Fitting a minibinder to a chemotaxis signalling domain

The starting design is a helical minibinder of 79 residues with no reliably predicted position on its target, a methyl-accepting chemotaxis protein (MCP) signalling domain-containing protein from Bacillales. All structures and binding effects here are computed, not measured in experiments.

Target sequence: MANDTVNEVVKPQLHPVVETMIQLAPALAEVFPDDVTIGVSDVTTLWLSVPGKTFSLGLQPGYRLTPGDGMYEVVDQGRATRTFVPESVFGVPMMANSIPLCDEQGNIVGAMGVGISMQRYNHLFEVASTLSSAVEQISATVEEVAGSINVLADNMSDISHQSDEVLKSMKDIRKISERVKEISNNSRILGLNASIEASRSSEAGKGFAVIAREVRKLADDAKRQTEIISGTVDEVERLLKRLAESILVVNRETESQSAATEELASTIQEISQSAVALAKYAESIVSGDGGQNES

Starting binder sequence: GIYELFKLFIKALRAIRRMVRGEGFEPRDIREARRQLQALRREAERQLREAGGNKQQAKLARMFLKNYEALKKVYEKLI

Here is the predicted structure of the unmutated complex.
């Protein structure tokens, strides 16, 4: 036993089960989907520590099992354990799943442990929490914007209806103006005829002629007012046409905003699912489910 | 318009989602998330300045700035 060694660390003859696990552990660590460290021990001493891809415990063969390292508990209790290993033990907080290595009689001859760093998963859990809070806030924004879009659509419908009513009124004013124009033309003819009749009379017709001329003047003035009214109606109808074009532009923008709001709501649901999945993944590492989440 | 804020916010959300899925390891995703967050902030600040007395426009711009700050916190925790 001791007579074949020339170094300070006496390597004992290890149980075949323990030696087999030492031979397999590097391959197991490589095929694990997670970044893991693997340790293999006999009942007192760690003989292999396979480092993780992004972290190492810095352990050397010959490390004596100590309470709190996860593998000590397996040998001491005689059953599989799941142990939080605090940072004070190896400089890295980790969750260790350990099992006893047994001979054919069921006697404990060693232990094997798989450890995963908790530091990265704690950060991911904080990210999930922060993301969930952001989702809640953003969801409130979506609801408020959707309400504003609905109010805007209703207002555009009301403006469109009012514009149609104004257009109908302009058509009525145009009809009234044309009738006043007809009355003016008829009054002008009557005034002309009255002027002609007054000119056939002697001195007695002078007063009548003044009245006839005044009637023609009033008729001409009334006709001129109908031309101003017609110009005003034309201007209002041009303004209504521009208003209708503006309503169409606002309606298209409102539809674009509605579509963007729906896409935002859909994107929020995707982000919410990612937050839940991230939290579940972090929780499963703590609970020992081994990252059973689908991505 | 306000439509630009929606588009920029959706882009920022998606860039953050990609960073989360990559657990903050992909430099490409980090640069994209930074770029989209900056674009969102600039546009929201611009619309807040241009709001004048328009209370609704100012309220929406402030809401998007508040949401930008929430996404920025997620970004900072990942890097």
């Amino acid at each position: 036993m001791a007579n074949d060694t020339v170094n300070e660390v006496v390597k004992p003859q290890l149980h075949p089960v323990v030696e087999t696990m030492i031979q397999l552990a590097p391959a197991l660590a490589e095929v694990f989907p997670d970044d893991v460290t693997i340790g293999v021990s006999d009942v007192t001493t760690l003989w292999l520590s396979v480092p993780g891809k992004t972290f190492s415990l810095g352990l050397q063969p010959g490390y004596r099992l100590t309470p709190g390292d996860g593998m000590y508990e397996v040998v001491d209790q005689g059953r599989a354990t799941r142990t939080f290993v605090p940072e004070s033990v190896f400089g890295v907080p980790m969750m260790a799943n350990s099992i006893p290595l047994c001979d054919e009689q069921g006697n404990i001859v060693g232990a094997m442990g798989v450890g995963i760093s908790m530091q990265r998963y704690n950060h991911l859990f904080e990210v999930a929490s922060t993301l969930s809070s952001a989702v809640e806030q953003i969801s409130a924004t979506v609801e408020e914007v959707a309400g504003s879009i609905n109010v805007l659509a209703d207002n555009m419908s009301d403006i469109s209806h009012q514009s149609d009513e104004v257009l109908k009124s302009m058509k009525d004013i145009r009809k009234i103006s044309e009738r006043v124009k007809e009355i003016s033309n008829n009054s002008r003819i009557l005034g002309l005829n009255a002027s002609i009749e007054a000119s056939r009379s002697s001195e007695a017709g002078k007063g009548f002629a003044v009245i006839a001329r005044e009637v023609r003047k009033l008729a001409d003035d009334a006709k001129r007012q109908t031309e101003i009214i017609s110009g005003t109606v034309d201007e209002v109808e041009r303004l209504l046409k521009r208003l209708a074009e503006s309503i169409l532009v606002v309606n298209r923008e409102t539809e674009s905003q509605s579509a963007a709001t729906e896409e935002l709501a859909s994107t929020i649901q995707e982000i919410s699912q990612s937050a839940v999945a991230l939290a579940k993944y972090a929780e499963s590492i703590v609970s020992g489910d081994g990252g059973q989440n689908e991505s | 318009g306000i439509y630009e804020l929606f588009k920029l916010f959706i882009k920022a959300l998606r860039a953050i989602r990609r960073m989360v899925r990559g657990e903050g390891f992909e430099p490409r995703d980090i640069r994209e998330a930074r770029r989209q967050l900056q674009a969102l902030r600039r546009e929201a600040e611009r619309q807040l300045r241009e709001a004048g007395g328009n209370k609704q426009q100012a309220k929406l711009a402030r809401m998007f700035l508040k949401n930008y700050e929430a996404l920025k916190k997620v970004y900072e925790k990942l890097i």

Each candidate mutates the baseline, the best binder so far, and is compared with it.

Problem: Binder I2, in helix 1, has no contacts that can be trusted yet. What does I2Y do?

Solution: It is predicted to strengthen binding and joins the baseline. The tyrosine rests against target Q257, whose polar surroundings may suit it better than a purely hydrophobic isoleucine.

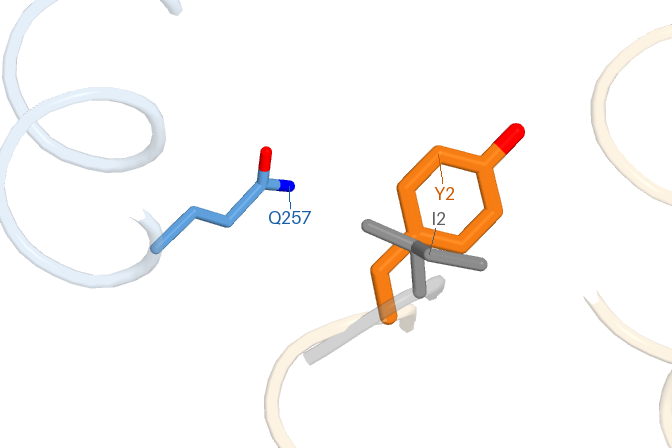
I2Y beside target Q257, with the old side chain gray, the new one orange and the target blue. Throughout, dashed lines are the polar contacts of just the one model drawn; only those that persist from model to model count as bonds in the text.

Problem: Binder loop residue E23 makes a salt bridge and a backbone hydrogen bond with target R120. How does E23D fare?

Solution: The result is a predicted loss, so E23 stays. The candidate cannot be placed reliably. Aspartate keeps the charge but is a carbon shorter, and may reach the arginine less easily.

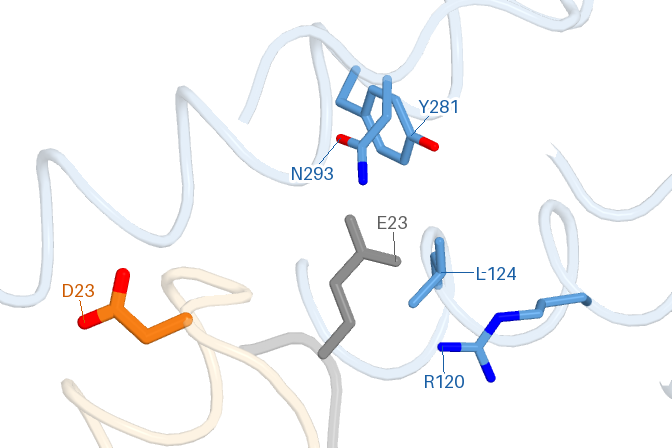
E23D laid onto the baseline's pose, with target R120, L124, Y281 and N293.

Problem: Binder R17, in helix 1, lies against target E270 and I271. What follows from R17A?

Solution: It is predicted to weaken binding greatly and is dropped. The binder's position becomes uncertain, probably because alanine is too small to reach this patch.

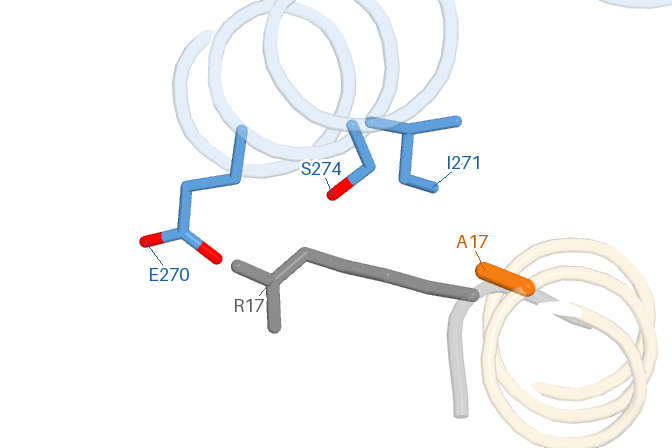
R17A with target E270, I271 and S274.

Problem: Binder F25, in the loop, leans on target R120. What happens with F25L?

Solution: Predicted binding weakens, and F25 is retained. No dependable pose emerges. In this baseline, a flat ring may support the arginine better than a branched leucine.

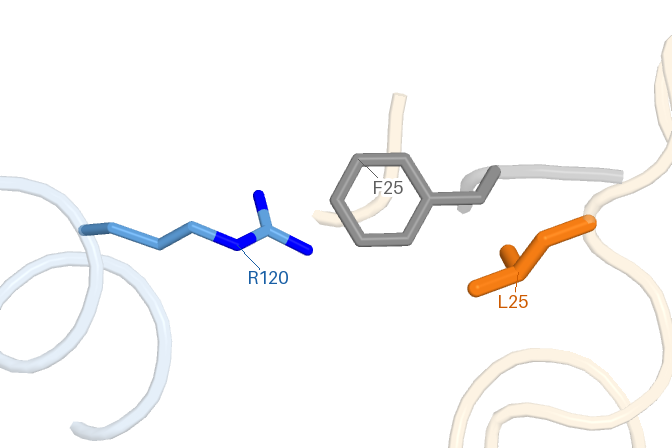
F25L laid onto the baseline's pose, with target R120.

Problem: Binder F6, in helix 1, touches target V145, Q257 and A260. Binder K77, in helix 3, touches target V127 and T130, with a salt bridge to E126 and a backbone hydrogen bond to H123. What do F6Q and K77Q do together?

Solution: They bring a large predicted gain, and both are carried forward. Q6 stays against target A260 and hydrogen bonds to T261 and the backbone of Q257. Q77 trades the salt bridge for a hydrogen bond to target T130, keeping the other contacts. Binder Y3, L60 and F64 now meet target Q257, E144 and T141, respectively. The helices may sit better overall, but neither mutation can be credited alone.

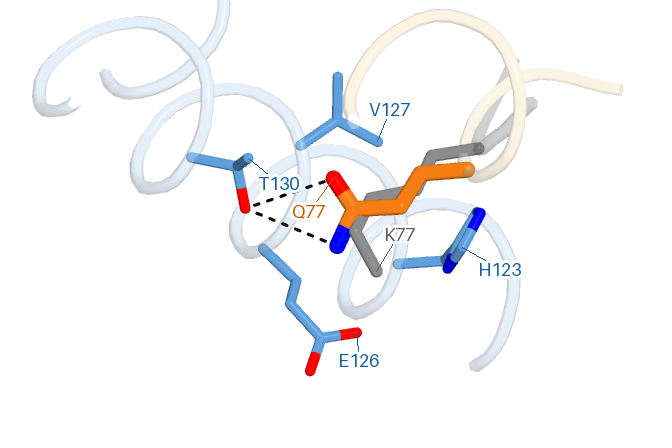
K77Q with target H123, E126, V127 and T130.

Problem: In helix 3, binder L71 contacts target I138, while binder V74 contacts target T130 and L131. How do L71I and V74I compare?

Solution: Predicted binding is about the same, and neither is adopted. The isoleucines touch the same partners, suggesting that these sites tolerate small changes in hydrophobic shape.

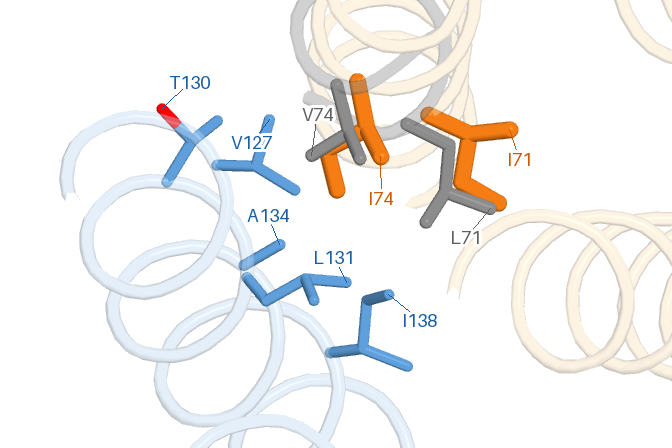
L71I and V74I with target V127, T130, L131, A134 and I138.

Problem: Binder Y2 now grazes target S148 and Q257, and binder A70, in helix 3, sits against target A134. What comes of Y2H with A70L?

Solution: There is no clear predicted change, so the baseline stands. H2 brushes target Q257, and L70 reaches Q137 as well as A134. However, binder K66 and N67 lose their hydrogen bonds to Q137, and binder L60 leaves target E144. The added packing may merely offset these losses.

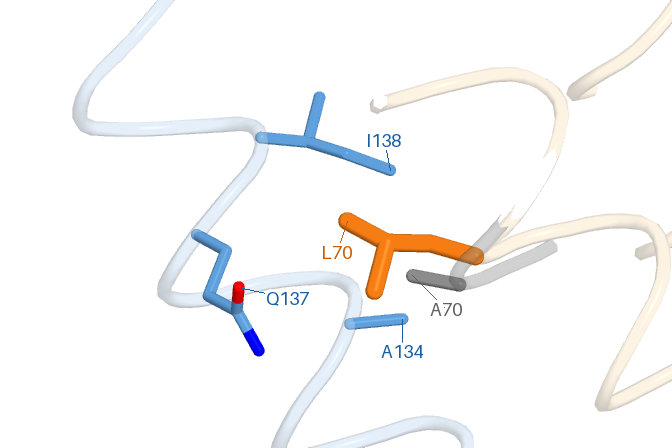
A70L with target A134, Q137 and I138.

Problem: In the present baseline, binder F25 only skims target R120. What does F25L do here?

Solution: This time predicted binding hardly moves, and F25 stays. Leucine finds no lasting target contact, and binder Q77 slips off target V127. With Q6 and Q77 present, the binder may depend less on its loop, which would explain why the same mutation has a different cost.

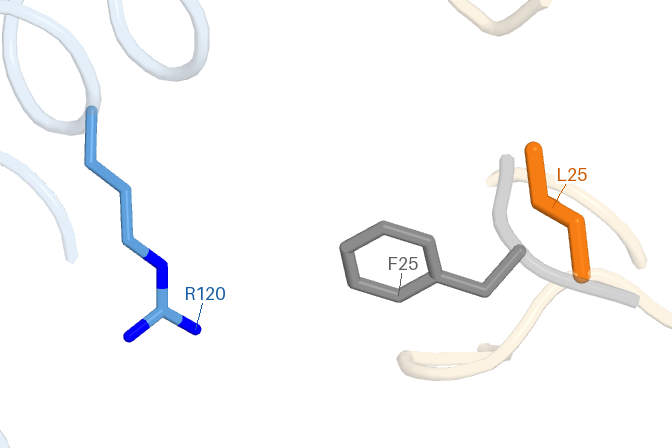
F25L with target R120.

Problem: Binder F9, in helix 1, presses against target I138 and L264. What is the effect of F9L?

Solution: This is a predicted gain, and L9 enters the baseline. It keeps both partners, while binder L13 meets target I138, binder K59 meets target E144, and binder Y2 gains a backbone hydrogen bond to target Q257. Binder K66 and N67 lose their hydrogen bonds to target Q137. The smaller leucine may fit these aliphatic partners better and let its neighbours settle.

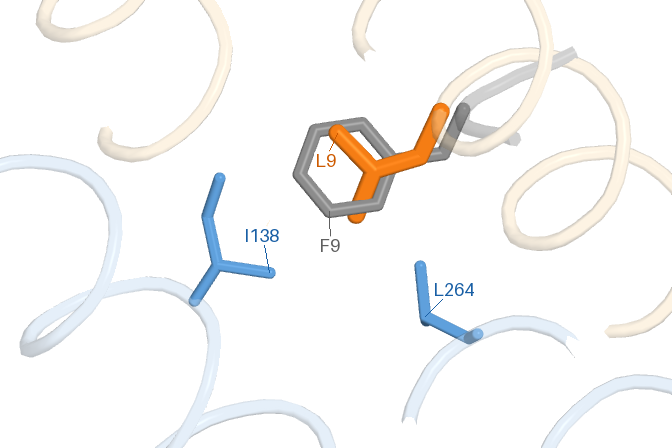
F9L with target I138 and L264.

Problem: Binder L60, in helix 3, rests on target E144. How does L60F fare?

Solution: The prediction is essentially level, so L60 remains. The ring extends to target V145 and S148, and binder E23 and K66 regain bonds to target R120 and Q137. Meanwhile, binder Q56 loses its hydrogen bond to E144, K59 its packing there, and Y2 its bond to target Q257. The extra bulk seems only to redistribute contacts.

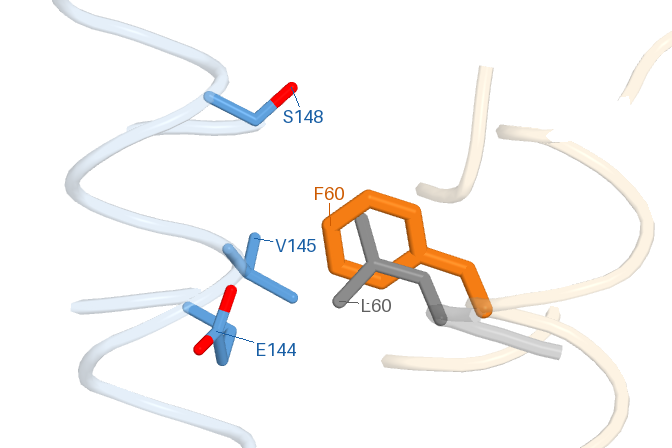
L60F with target E144, V145 and S148.

Problem: Binder R21, in helix 1, makes glancing contact with target S274. What does R21F do?

Solution: It leaves predicted binding much as it was and is not kept. The ring lies against target L131, S274 and L278, and binder V20 reaches target V127. But binder R17 loses its contacts with target E270 and S274, and binder Y2 its bond to target Q257, possibly cancelling the benefit.

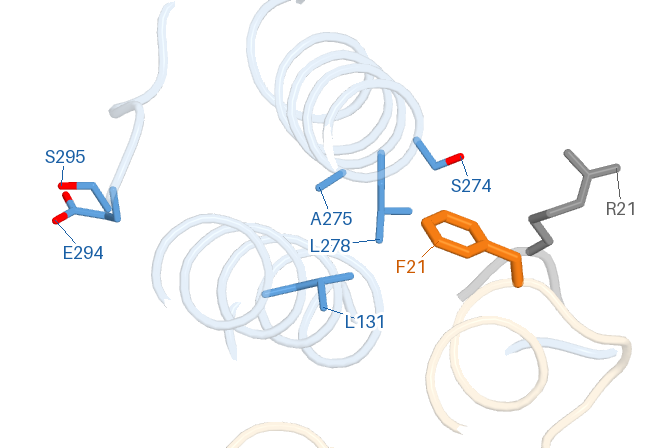
R21F with target residues including L131, S274, A275 and L278.

Problem: Binder L60 still contacts target E144. What happens with its isomer, in L60I?

Solution: Neither a gain nor a loss is predicted, and the baseline holds. Isoleucine also touches E144, and binder E23 forms a salt bridge with target R120. Taken with L60F, this suggests that the exact hydrophobic shape matters little here.

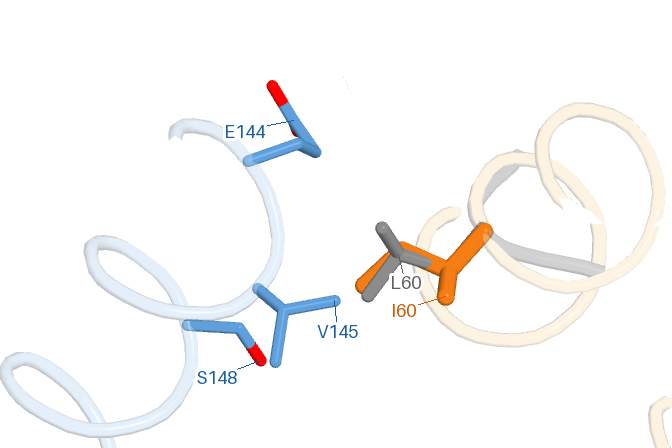
L60I with target E144, V145 and S148.

Problem: Binder R17 lies along target E270 and I271 and now hydrogen bonds to S274. What follows from R17N?

Solution: Predicted binding is comparable, and R17 stays. Asparagine keeps the I271 contact and the S274 bond, though it misses E270 and binder Y2 loses its bond to target Q257. Reaching I271 and S274 may matter more than charge. That would fit the predicted loss with alanine, although R17A was tried on an earlier baseline.

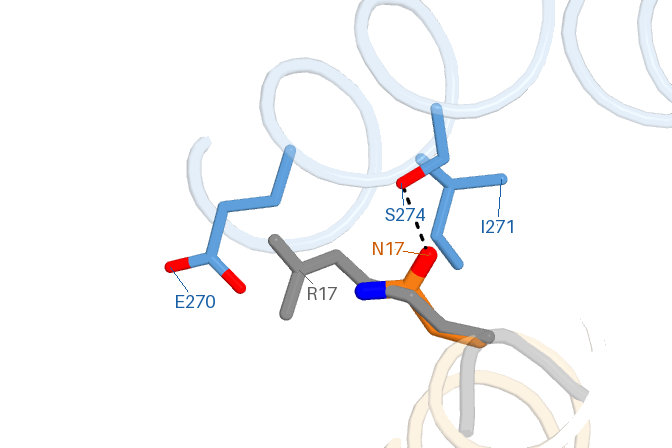
R17N with target E270, I271 and S274.

Problem: Binder Q6 touches target A260 and hydrogen bonds to T261 and the Q257 backbone. How does Q6M compare?

Solution: The prediction is a near tie, so Q6 is retained. Methionine nestles against target V145, Q257, A260 and T261. Elsewhere, binder E23 and K66 gain polar contacts, while Y2, K59 and M63 give up some contact. Packing apparently can replace glutamine's hydrogen bonds, so a flexible side chain of this size may be what counts.

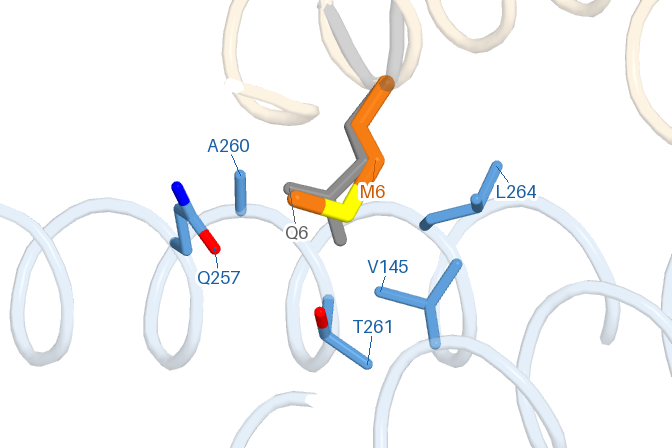
Q6M with target V145, Q257, A260, T261 and L264.

Problem: Binder Y2 has a backbone hydrogen bond to target Q257. What is the effect of Y2N?

Solution: Little changes in predicted binding, and Y2 remains. Asparagine only brushes target S148 and Q257. Binder Q6 shifts its hydrogen bond from the backbone of target Q257 to that of T261, binder E23 pairs with target R120, and binder M63 leaves target A140. The tyrosine ring thus seems dispensable, in keeping with a site that accepts various polar residues.

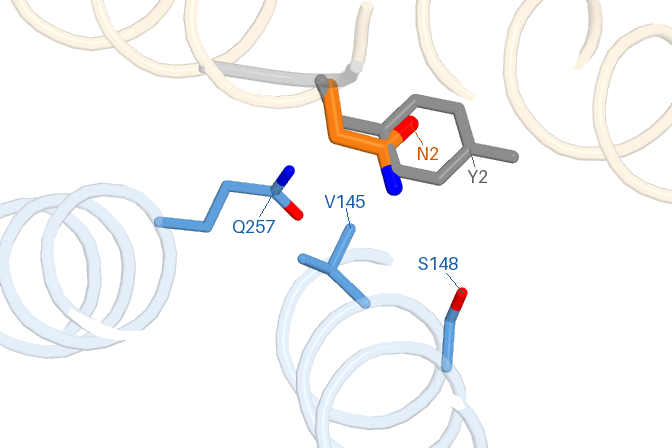
Y2N with target V145, S148 and Q257.

The best design overall carries I2Y, F6Q, F9L and K77Q. It shows a large predicted gain over the start and has a confidently modelled interface.

Final binder sequence: GYYELQKLLIKALRAIRRMVRGEGFEPRDIREARRQLQALRREAERQLREAGGNKQQAKLARMFLKNYEALKKVYEQLI

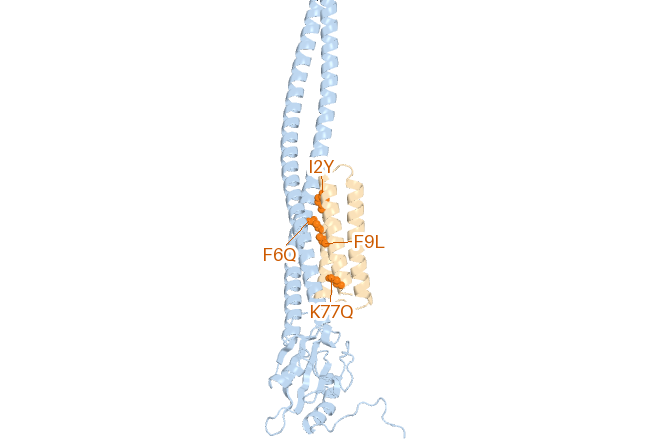
The final complex, with the target pale blue, the binder pale orange and the side chains that differ from the start as orange spheres.

The predictions favor a binder that lays helices 1 and 3 along the target's helices. Hydrophobic side chains carry the centre: binder L9, I10, L13 and L71 cover target I138, L264 and I271, while binder V20, V74 and L78 cover target V127, L131 and L278. Binder M63 and F64 extend the packing around target T141. Polar contacts flank this core, with binder K7 and R14 pairing with target E263, and binder Q56 and K59 with target E144.

At the mutated binder positions, the predictions favor a polar group at 2, leucine over phenylalanine at 9, and glutamine or methionine at 6 together with glutamine at 77. Position 17 suits a side chain that can touch target I271 and hydrogen bond to S274. They argue against alanine at 17 and, at least before Q6 and Q77 are present, against shortening E23 or replacing F25 with leucine. Larger hydrophobic residues at 21, 60 or 70 (the last tried only with Y2H) offer no clear predicted gain, as their new contacts come with losses elsewhere.